Student: The target is a pyridoxamine 5'-phosphate oxidase family protein from Streptomyces.

Target sequence: MKSDPAVTTPSSPAVSMPGRQMEELSADEALQLLGTVELGRIVFTRHALPAVRPVNHLLDAGDIIVQVQDGSTLAAVLAAQGDAGVVVAYEADVIDQGERLGWSVVATGYATVVTAPSEIERYGHLLQPWVEGTASGAIRIRPDIVTGFRLRESST

Starting nanobody, numbered sequentially: QVQLVESGGGLVQPGGSLRLSCAASGFTISFSIMGWYRQAPGKQRELVARFGALNLAKYADSVKGRFTISGDNAKNTVYLQMNSLKPEDTAVYYCNALLGSYRPDRPVEDYWGQGTQVTVSS

Here is the predicted structure of the unmutated complex.
């Protein structure tokens, strides 16, 4: 087992499972990976408590577009805020627990309701919901802070 | 330029199998969400299967357990394995790619193939 990032260096003998290296992602790499999946988690504050919801998304011109269902807690929070929006975090990942390989991305920024009728219609056609229900709108998250990591095999 | 070219459709007996292929060019399938849709005469186009990174796939309820979507990154090709075909599977099948964009000057776009006919004869 080895933690050193050596090129082709042989590993020391170990009795445990192989270690993984954690690589920090650039913001562009992280957002590109976010665009390869359709499911993530939006994290927001409701009544001073954290809330987390699984949601469908796509990336449009650097923005995260999230489908919301009619009557959801998230829709209610954003409706109450109007044009002001709320700060949210958005997380998506693909991690194989058996191989302990994959990636995770978090984007933090303001979420606002999509109000332009043409965009509402366009996103309604492009988003493919993973959770059944009546989809009634879309939310735009502008990523201000984007971080992420990748778990990969150690070359030694 | 982005192109999606479907193949593998045809006439098949009920209970039979077909494998559809979608050869992609102009982009790398591992960086997009790929899918198969179908449209029967007189009906709206409906989702059949979709997947993105690491083969996380979603299927329409009507095809679960019978159809499998997969990708070959080396060939830049997406497949739909269709088993236990039924007459109600008769439709034109379309490949779709959703290309999300992190770049502020590039909107999200989707692309469609021209379709391949699948007919399950009675």
């Amino acid at each position: 087992m080895k933690s050193d990032p050596a090129v082709t260096t042989p590993s020391s003998p170990a009795v445990s499972m192989p270690g993984r290296q954690m690589e920090e992602l650039s913001a562009d790499e992280a957002l590109q990976l976010l665009g390869t999946v359709e499911l993530g988690r939006i994290v927001f504050t409701r009544h001073a408590l954290p809330a987390v919801r699984p949601v469908n998304h796509l990336l449009d011109a650097g923005d995260i577009i999230v489908q919301v269902q009619d009557g959801s807690t998230l829709a209610a929070v954003l409706a109450a805020q109007g044009d002001a929006g709320v700060v949210v975090a958005y997380e998506a990942d693909v991690i194989d627990q058996g191989e302990r390989l994959g990636w995770s991305v978090v984007a933090t920024g303001y979420a606002t309701v999509v109000t332009a009728p043409s965009e509402i219609e366009r996103y309604g056609h492009l988003l493919q919901p993973w959770v059944e229900g009546t989809a009634s709108g879309a939310i735009r998250i502008r990523p201000d802070i984007v971080t992420g990591f990748r778990l990969r095999e150690s070359s030694t | 330029q982005v192109q999606l070219v479907e193949s593998g459709g045809g006439l098949v007996q009920p209970g039979g199998s077909l494998r559809l292929s979608c050869a992609a060019s102009g982009f790398t399938i591992s960086f997009s969400i790929m899918g198969w849709y179908r449209q029967a005469p007189g009906k709206q186009r409906e989702l059949v299967a979709r997947f993105g990174a690491l083969n996380l796939a979603k299927y329409a309820d009507s095809v679960k357990g019978r159809f499998t979507i997969s990708g070959d990154n080396a060939k830049n090709t997406v497949y739909l394995q269709m088993n236990s075909l039924k007459p109600e599977d008769t439709a034109v099948y379309y490949c779709n790619a959703l290309l999300g964009s992190y770049r502020p000057d590039r909107p999200v776009e989707d692309y469609w193939g021209q379709g391949t006919q699948v007919t399950v004869s009675s």

Tutor: All structures and binding effects here are computed predictions, not measurements.

Student: Does predicted binding survive L to S at position 56, Y to I at 102 and V to Y at 108 intact?

Tutor: No, it weakens sharply, with no reliable pose. In the starting binder, L56 grazes target V94, Y102 rests on target D28, L31 and Q32, and V108 sits against target L58 and D60. A tyrosine may crowd that last spot, but any of these mutations could be responsible. The start remains the current lead.

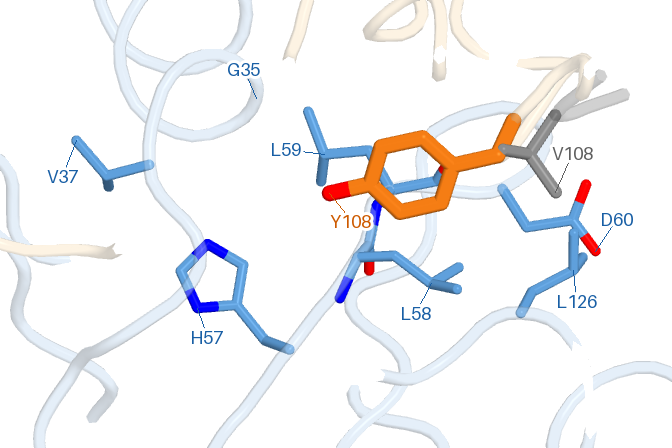
V to Y at 108, overlaid on the earlier pose near target L58, D60 and L126, with the old side chain gray, the new one orange and target residues blue. Throughout, dashed lines are the polar contacts of just the one model drawn; a bond that most other predictions lack is treated as absent in the text.

Student: Does F to L at position 31, in CDR1, improve predicted affinity?

Tutor: No, it is about steady, so the lead stands. The phenylalanine lies against target Q32, while leucine only brushes Q32 and T36. The ring seems dispensable.

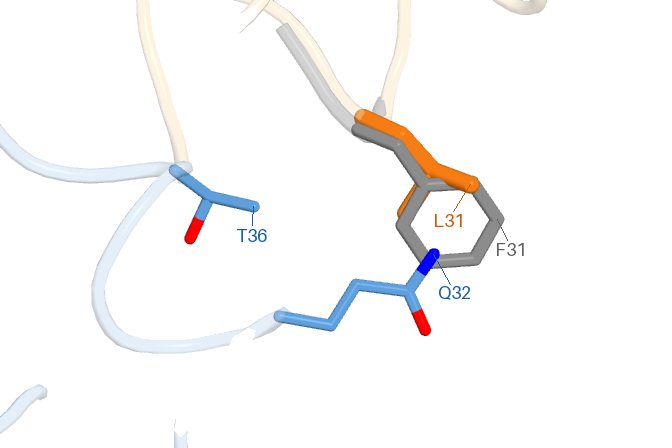
F to L at 31, beside target Q32 and T36.

Student: Judge the mutant with K to Y at position 58, Y to N at 102 and R to F at 106. Does predicted binding drop?

Tutor: Yes, steeply, and no dependable pose emerges. The lead's K58 hydrogen-bonds to the backbone of target P129 and leans on W130, while its R106 bonds backbone to backbone with target A61. Losing the lysine's reach or the broad ring at 102 could each be costly.

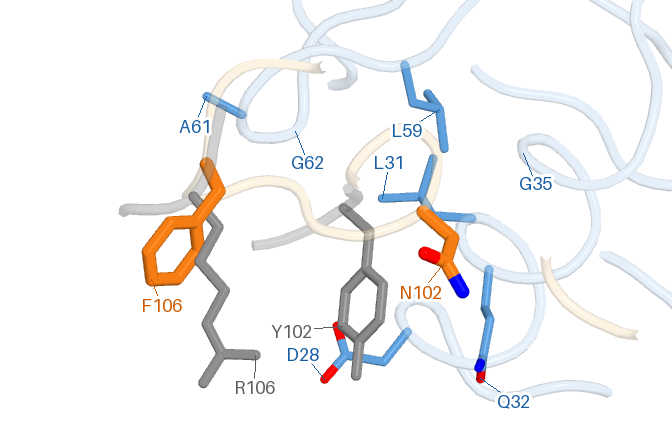
Y to N at 102 and R to F at 106, overlaid on the earlier pose near target D28, L31, Q32 and A61.

Student: Is binding expected to withstand S to F at position 101?

Tutor: No, it weakens greatly, leaving no trustworthy pose. This CDR3 serine makes backbone hydrogen bonds with the backbone of target L59, A61 and G62. So close an approach probably leaves no room for a phenyl ring.

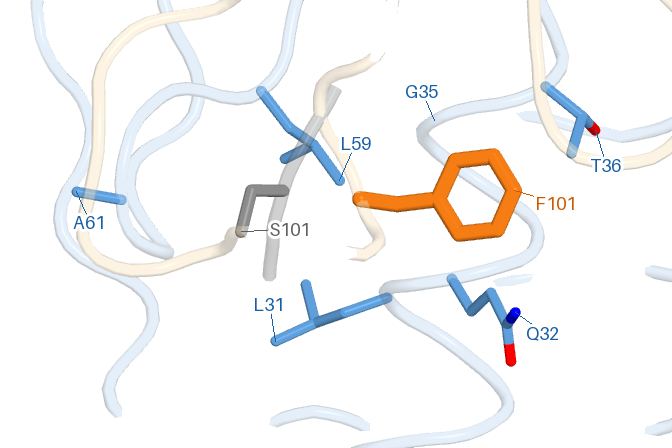
S to F at 101, overlaid on the earlier pose near target L31, L59 and A61.

Student: Do G to R at position 100 and P to T at 104 raise predicted affinity?

Tutor: No, it falls a long way, and the pose becomes uncertain. Binder G100 just touches target L59, and P104 skims target A61. Arginine may be too long here, or losing proline may loosen CDR3.

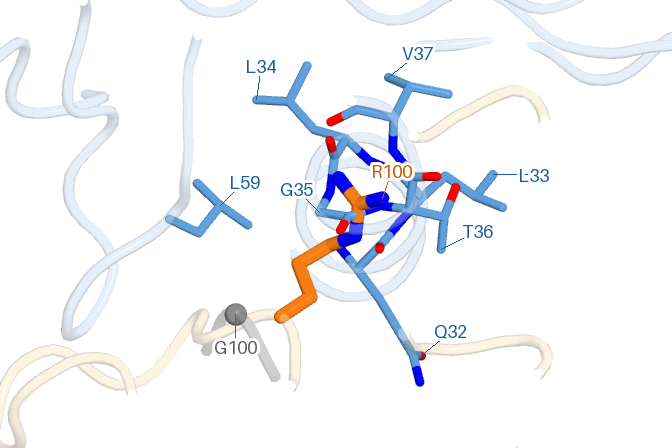
G to R at 100, overlaid on the earlier pose near target G35, T36 and L59.

Student: Take L to K at position 56 with R to P at 106. Does modelled binding drop?

Tutor: Yes, heavily, with no settled pose. Binder L56 has only marginal contact with target V94, but R106 pairs with the backbone of target A61. Proline lacks an amide hydrogen and restricts the backbone, so it may disrupt that pairing, though the lysine could contribute.

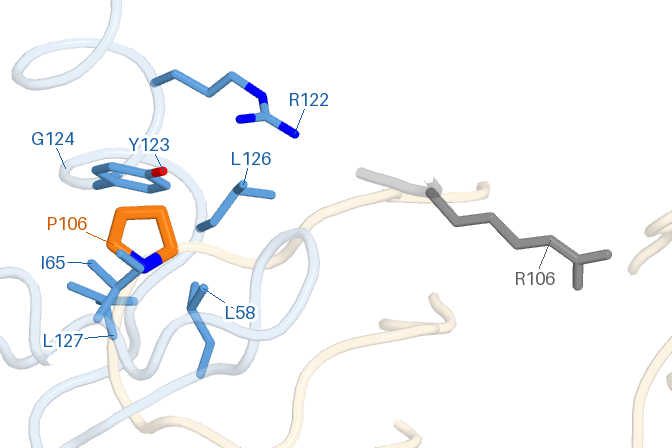
R to P at 106, overlaid on the earlier pose near target L58, R122 and L126.

Student: Does predicted binding survive F to L at position 31, K to R at 58 and V to A at 108?

Tutor: Yes, and it improves, making this mutant the current lead. Binder L31 still meets target Q32. In CDR2, R58 keeps the lysine's contacts with target P129 and W130, adding a salt bridge to E38 and a hydrogen bond to the Q128 backbone. Binder A108 gives up target L58 but retains its backbone bonds to D60 and R122. Arginine's broad, hydrogen-bonding tip is a plausible source of the gain, but the alanine may share the credit.

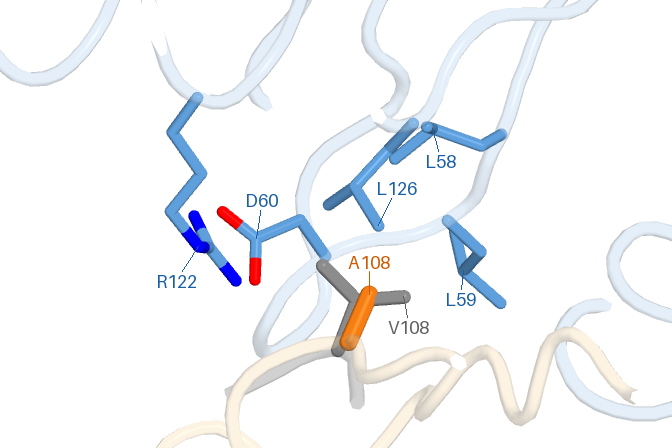
V to A at 108, near target L58, D60 and R122.

Student: Is affinity predicted to improve with R to Y at position 50, N to L at 55 and P to Q at 107?

Tutor: No, it drops sharply, without a credible pose. The lead's R50 forms a salt bridge with target E38 and lies against Q128. Its N55 has no lasting contact, and P107 only grazes target D60, A61 and R122. Tyrosine cannot supply the charge, which makes it my main suspect.

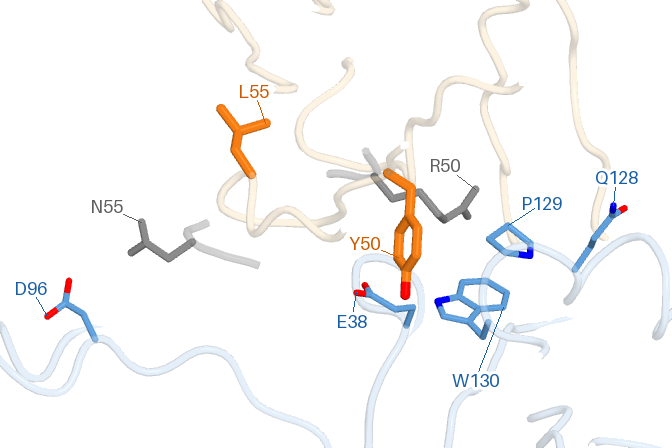
R to Y at 50 and N to L at 55, near target E38, Q128 and W130.

Student: Judge L to M at position 54 with Y to H at 102. Does predicted binding fall?

Tutor: No, it holds steady, and the lead is unchanged. Methionine covers target V94 as leucine does. Histidine stays against target L31 and Q32 and hydrogen-bonds to D28, so another polar ring seems able to do tyrosine's job on this helix.

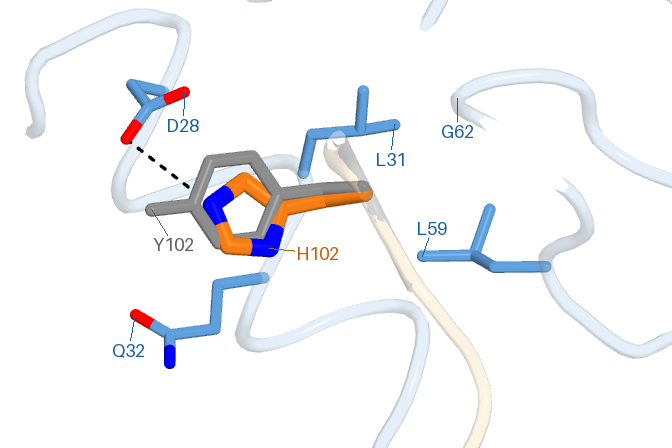
Y to H at 102, beside target D28, L31 and Q32.

Student: Does modelled binding come through R to I at position 106 intact?

Tutor: Yes, intact but no better, so the lead keeps arginine. Isoleucine preserves the backbone bond to target A61, suggesting that the main chain does the work here.

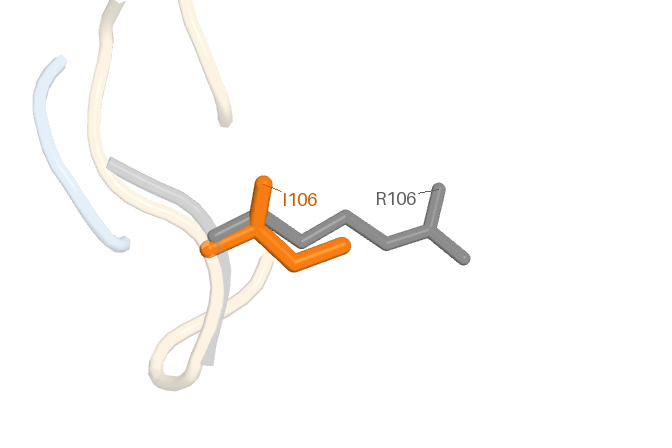
R to I at 106, with no target residue close enough to be drawn.

Student: Does L to G at position 54 improve predicted affinity?

Tutor: Yes, it improves, and this mutant becomes the current lead. Leucine rests on target V94, whereas glycine hardly reaches it, so the contacts don't explain the gain. Perhaps glycine lets CDR2 bend more comfortably.

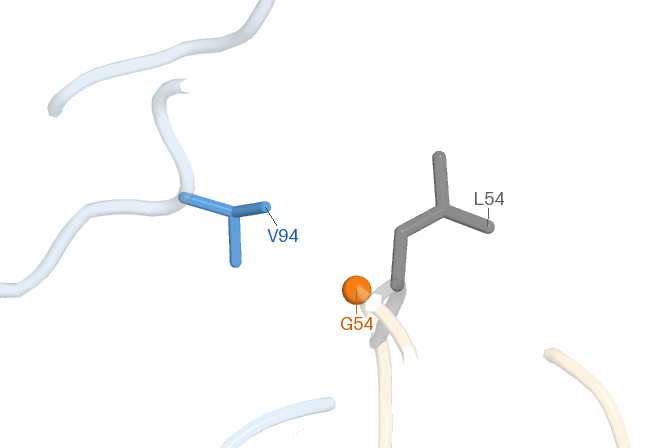
L to G at 54, beside target V94.

Student: Consider L to Q at position 31, R to N at 50 and G to E at 54. Does computed binding drop?

Tutor: Yes, drastically, and no convincing pose remains. The lead's L31 lightly touches target Q32 and T36, and its G54 skims target V94. Asparagine cannot replace R50's salt bridge to target E38. That echoes the earlier mutant lacking R50, though neither isolates it.

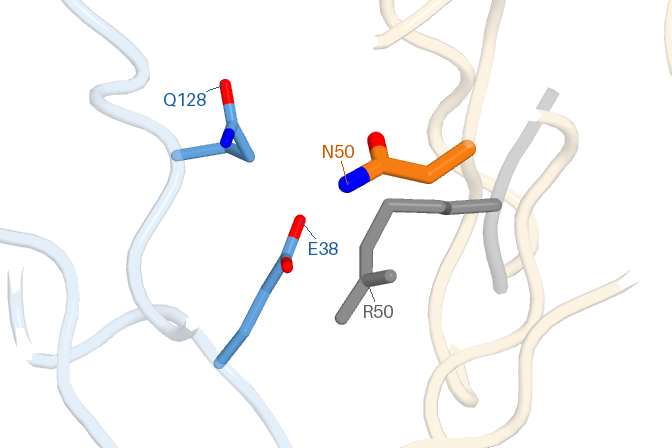
R to N at 50, near target E38 and Q128.

Student: Does predicted binding survive I to V at position 33 and L to T at 98 intact?

Tutor: No, it weakens, so neither is kept. Binder I33 spans target T36, V37 and E38, but valine reaches only E38. Binder L98 nestles against target L58 and L126, while threonine makes no stable contact. Both mutations shorten a hydrophobic side chain, probably leaving gaps.

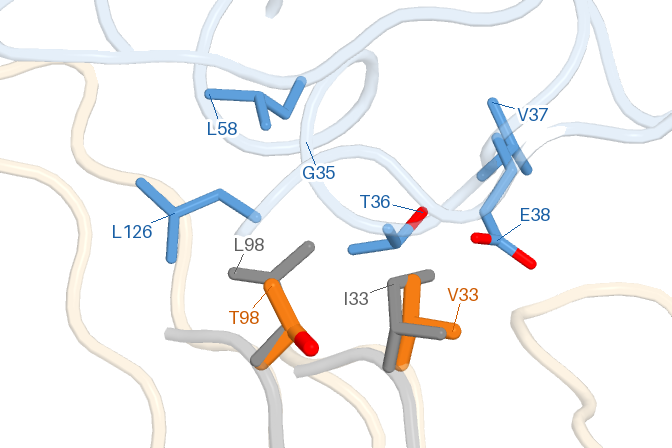
I to V at 33 and L to T at 98, near target T36, V37, E38, L58 and L126.

Student: Would S to A at position 32 with D to E at 110 be expected to improve affinity?

Tutor: Yes, predicted affinity improves, and both join the current lead. Neither residue at binder position 32 steadily touches the target. At 110, glutamate keeps aspartate's contact with target L126 and adds a hydrogen bond to H125. Its extra reach may explain the gain, though the alanine could help indirectly.

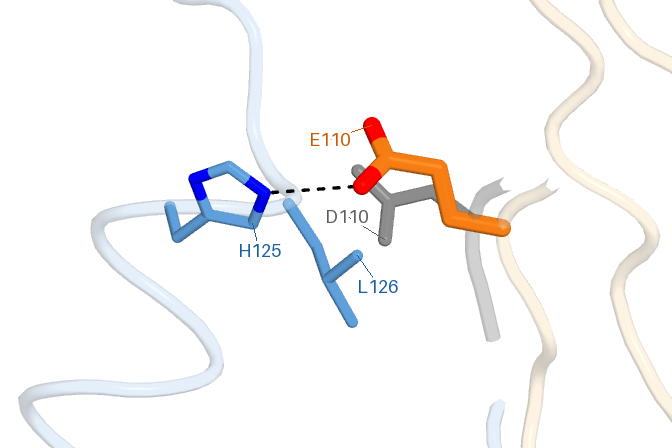
D to E at 110, beside target H125 and L126.

Student: Judge A to M at position 53 with Y to E at 102. Does predicted binding drop?

Tutor: Yes, it drops, and the lead stays. Binder A53 sits against target T36, bonded backbone to backbone. Methionine loses that bond and merely brushes target T36, V37 and V94. Glutamate at 102 keeps target L31 and Q32 but loses D28, possibly through repulsion between the acids.

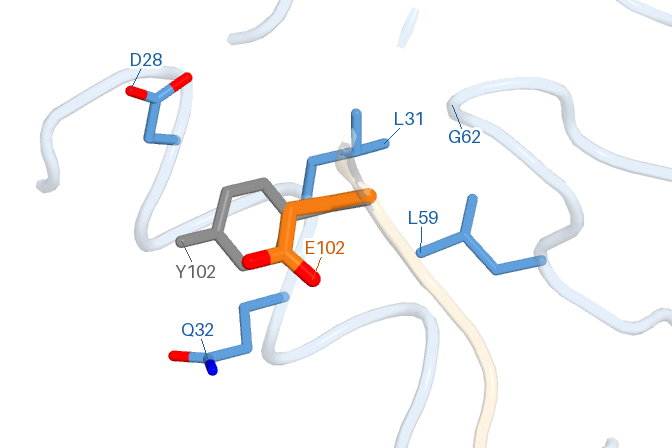
Y to E at 102, near target D28, L31 and Q32.

Student: Does modelled binding withstand N to D at position 55 and G to N at 100?

Tutor: Yes, it is about the same, so neither is adopted. Unlike the asparagine it replaces, binder D55 touches target V37 and bonds to the E38 backbone. Binder N100 goes beyond glycine's light touch, bonding to the backbone of target G35 and L59 and pressing against L58. But binder A53 loses its snug fit on target T36, and burying polar groups may offset the new bonds.

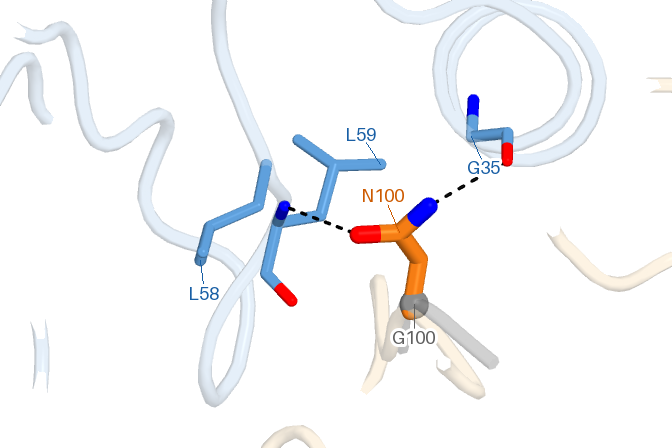
G to N at 100, beside target G35, L58 and L59.

Student: Do G to E at position 100, P to R at 104 and P to N at 107 raise predicted affinity?

Tutor: No, it plunges, with no reliable pose. In the lead, all three only skim the target, around L59 to G62 and R122. The prolines may brace CDR3, and position 100 may accept asparagine but not a longer, charged side chain.

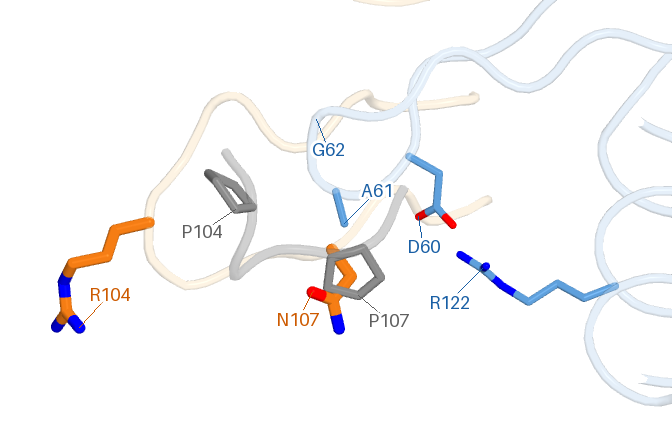
P to R at 104 and P to N at 107, overlaid on the earlier pose near target D60, A61, G62 and R122.

Student: Consider L to I at position 31, I to S at 33 and P to E at 107. Does predicted binding drop?

Tutor: Yes, by a large margin. Binder I31 leaves target Q32 and only grazes G35. Binder S33 loses target T36 and V37 and scarcely reaches E38, while E107 stays as peripheral as proline. Elsewhere, binder E110 settles against target H125, but Y102 loses target D28. As with valine, shrinking position 33 is a likely contributor.

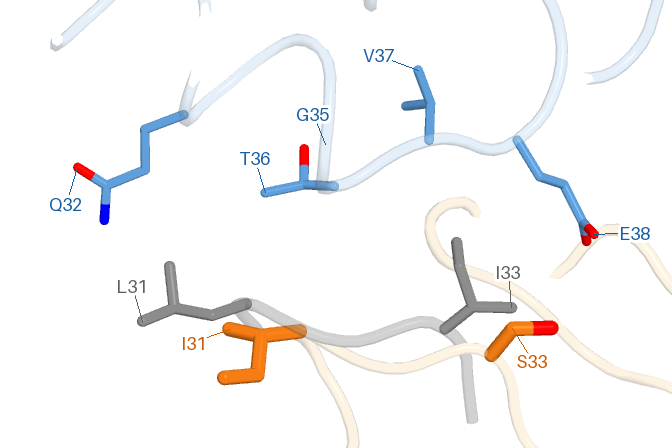
I to S at 33 and L to I at 31, near target Q32, G35, T36, V37 and E38.

Student: Which design is best overall, and what does this target want?

Tutor: The current lead, with L31, A32, G54, R58, A108 and E110. Its predicted binding is far better than the start's, and its modelled interface is confident.

Final sequence: QVQLVESGGGLVQPGGSLRLSCAASGFTISLAIMGWYRQAPGKQRELVARFGAGNLARYADSVKGRFTISGDNAKNTVYLQMNSLKPEDTAVYYCNALLGSYRPDRPAEEYWGQGTQVTVSS

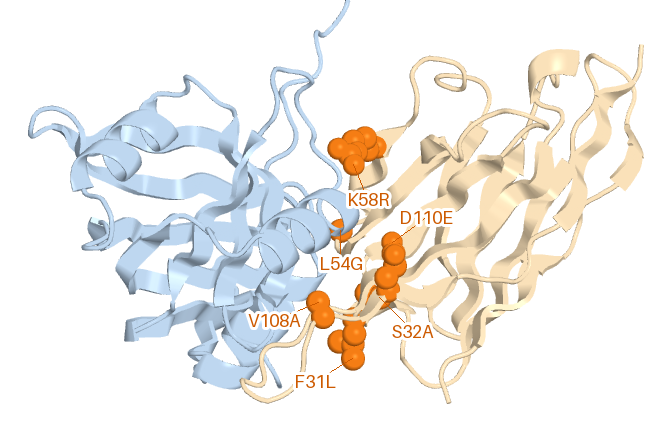
The final complex, with the target pale blue, the binder pale orange and side chains that differ from the start as orange spheres.

The predictions favor a CDR3 held close by backbone bonds, from binder 101, 106 and 108 to the target's L59 to G62 stretch and R122. That suggests serine at 101 and a small residue at 108, while 106 accepts arginine or isoleucine. They also favor a polar ring at 102 against target D28, L31 and Q32, leucine at 98 against target L58, and glutamate at 110 reaching target H125.

Outside CDR3, they favor isoleucine at 33 across target T36 to E38, alanine at 53 against T36, and glycine at 54. Arginine at 50 pairs with target E38, and arginine at 58 holds target Q128 to W130, although its own bridge to E38 is absent from the final model. The binder's framework Y37 also bonds to target Q128.

The clearest thing to avoid is a bulky ring at 101. Less certainly, because these mutations come in groups, the predictions argue against losing R50, shrinking 33 or 98, enlarging 53, putting long charged residues at 100, and adding or removing CDR3 prolines.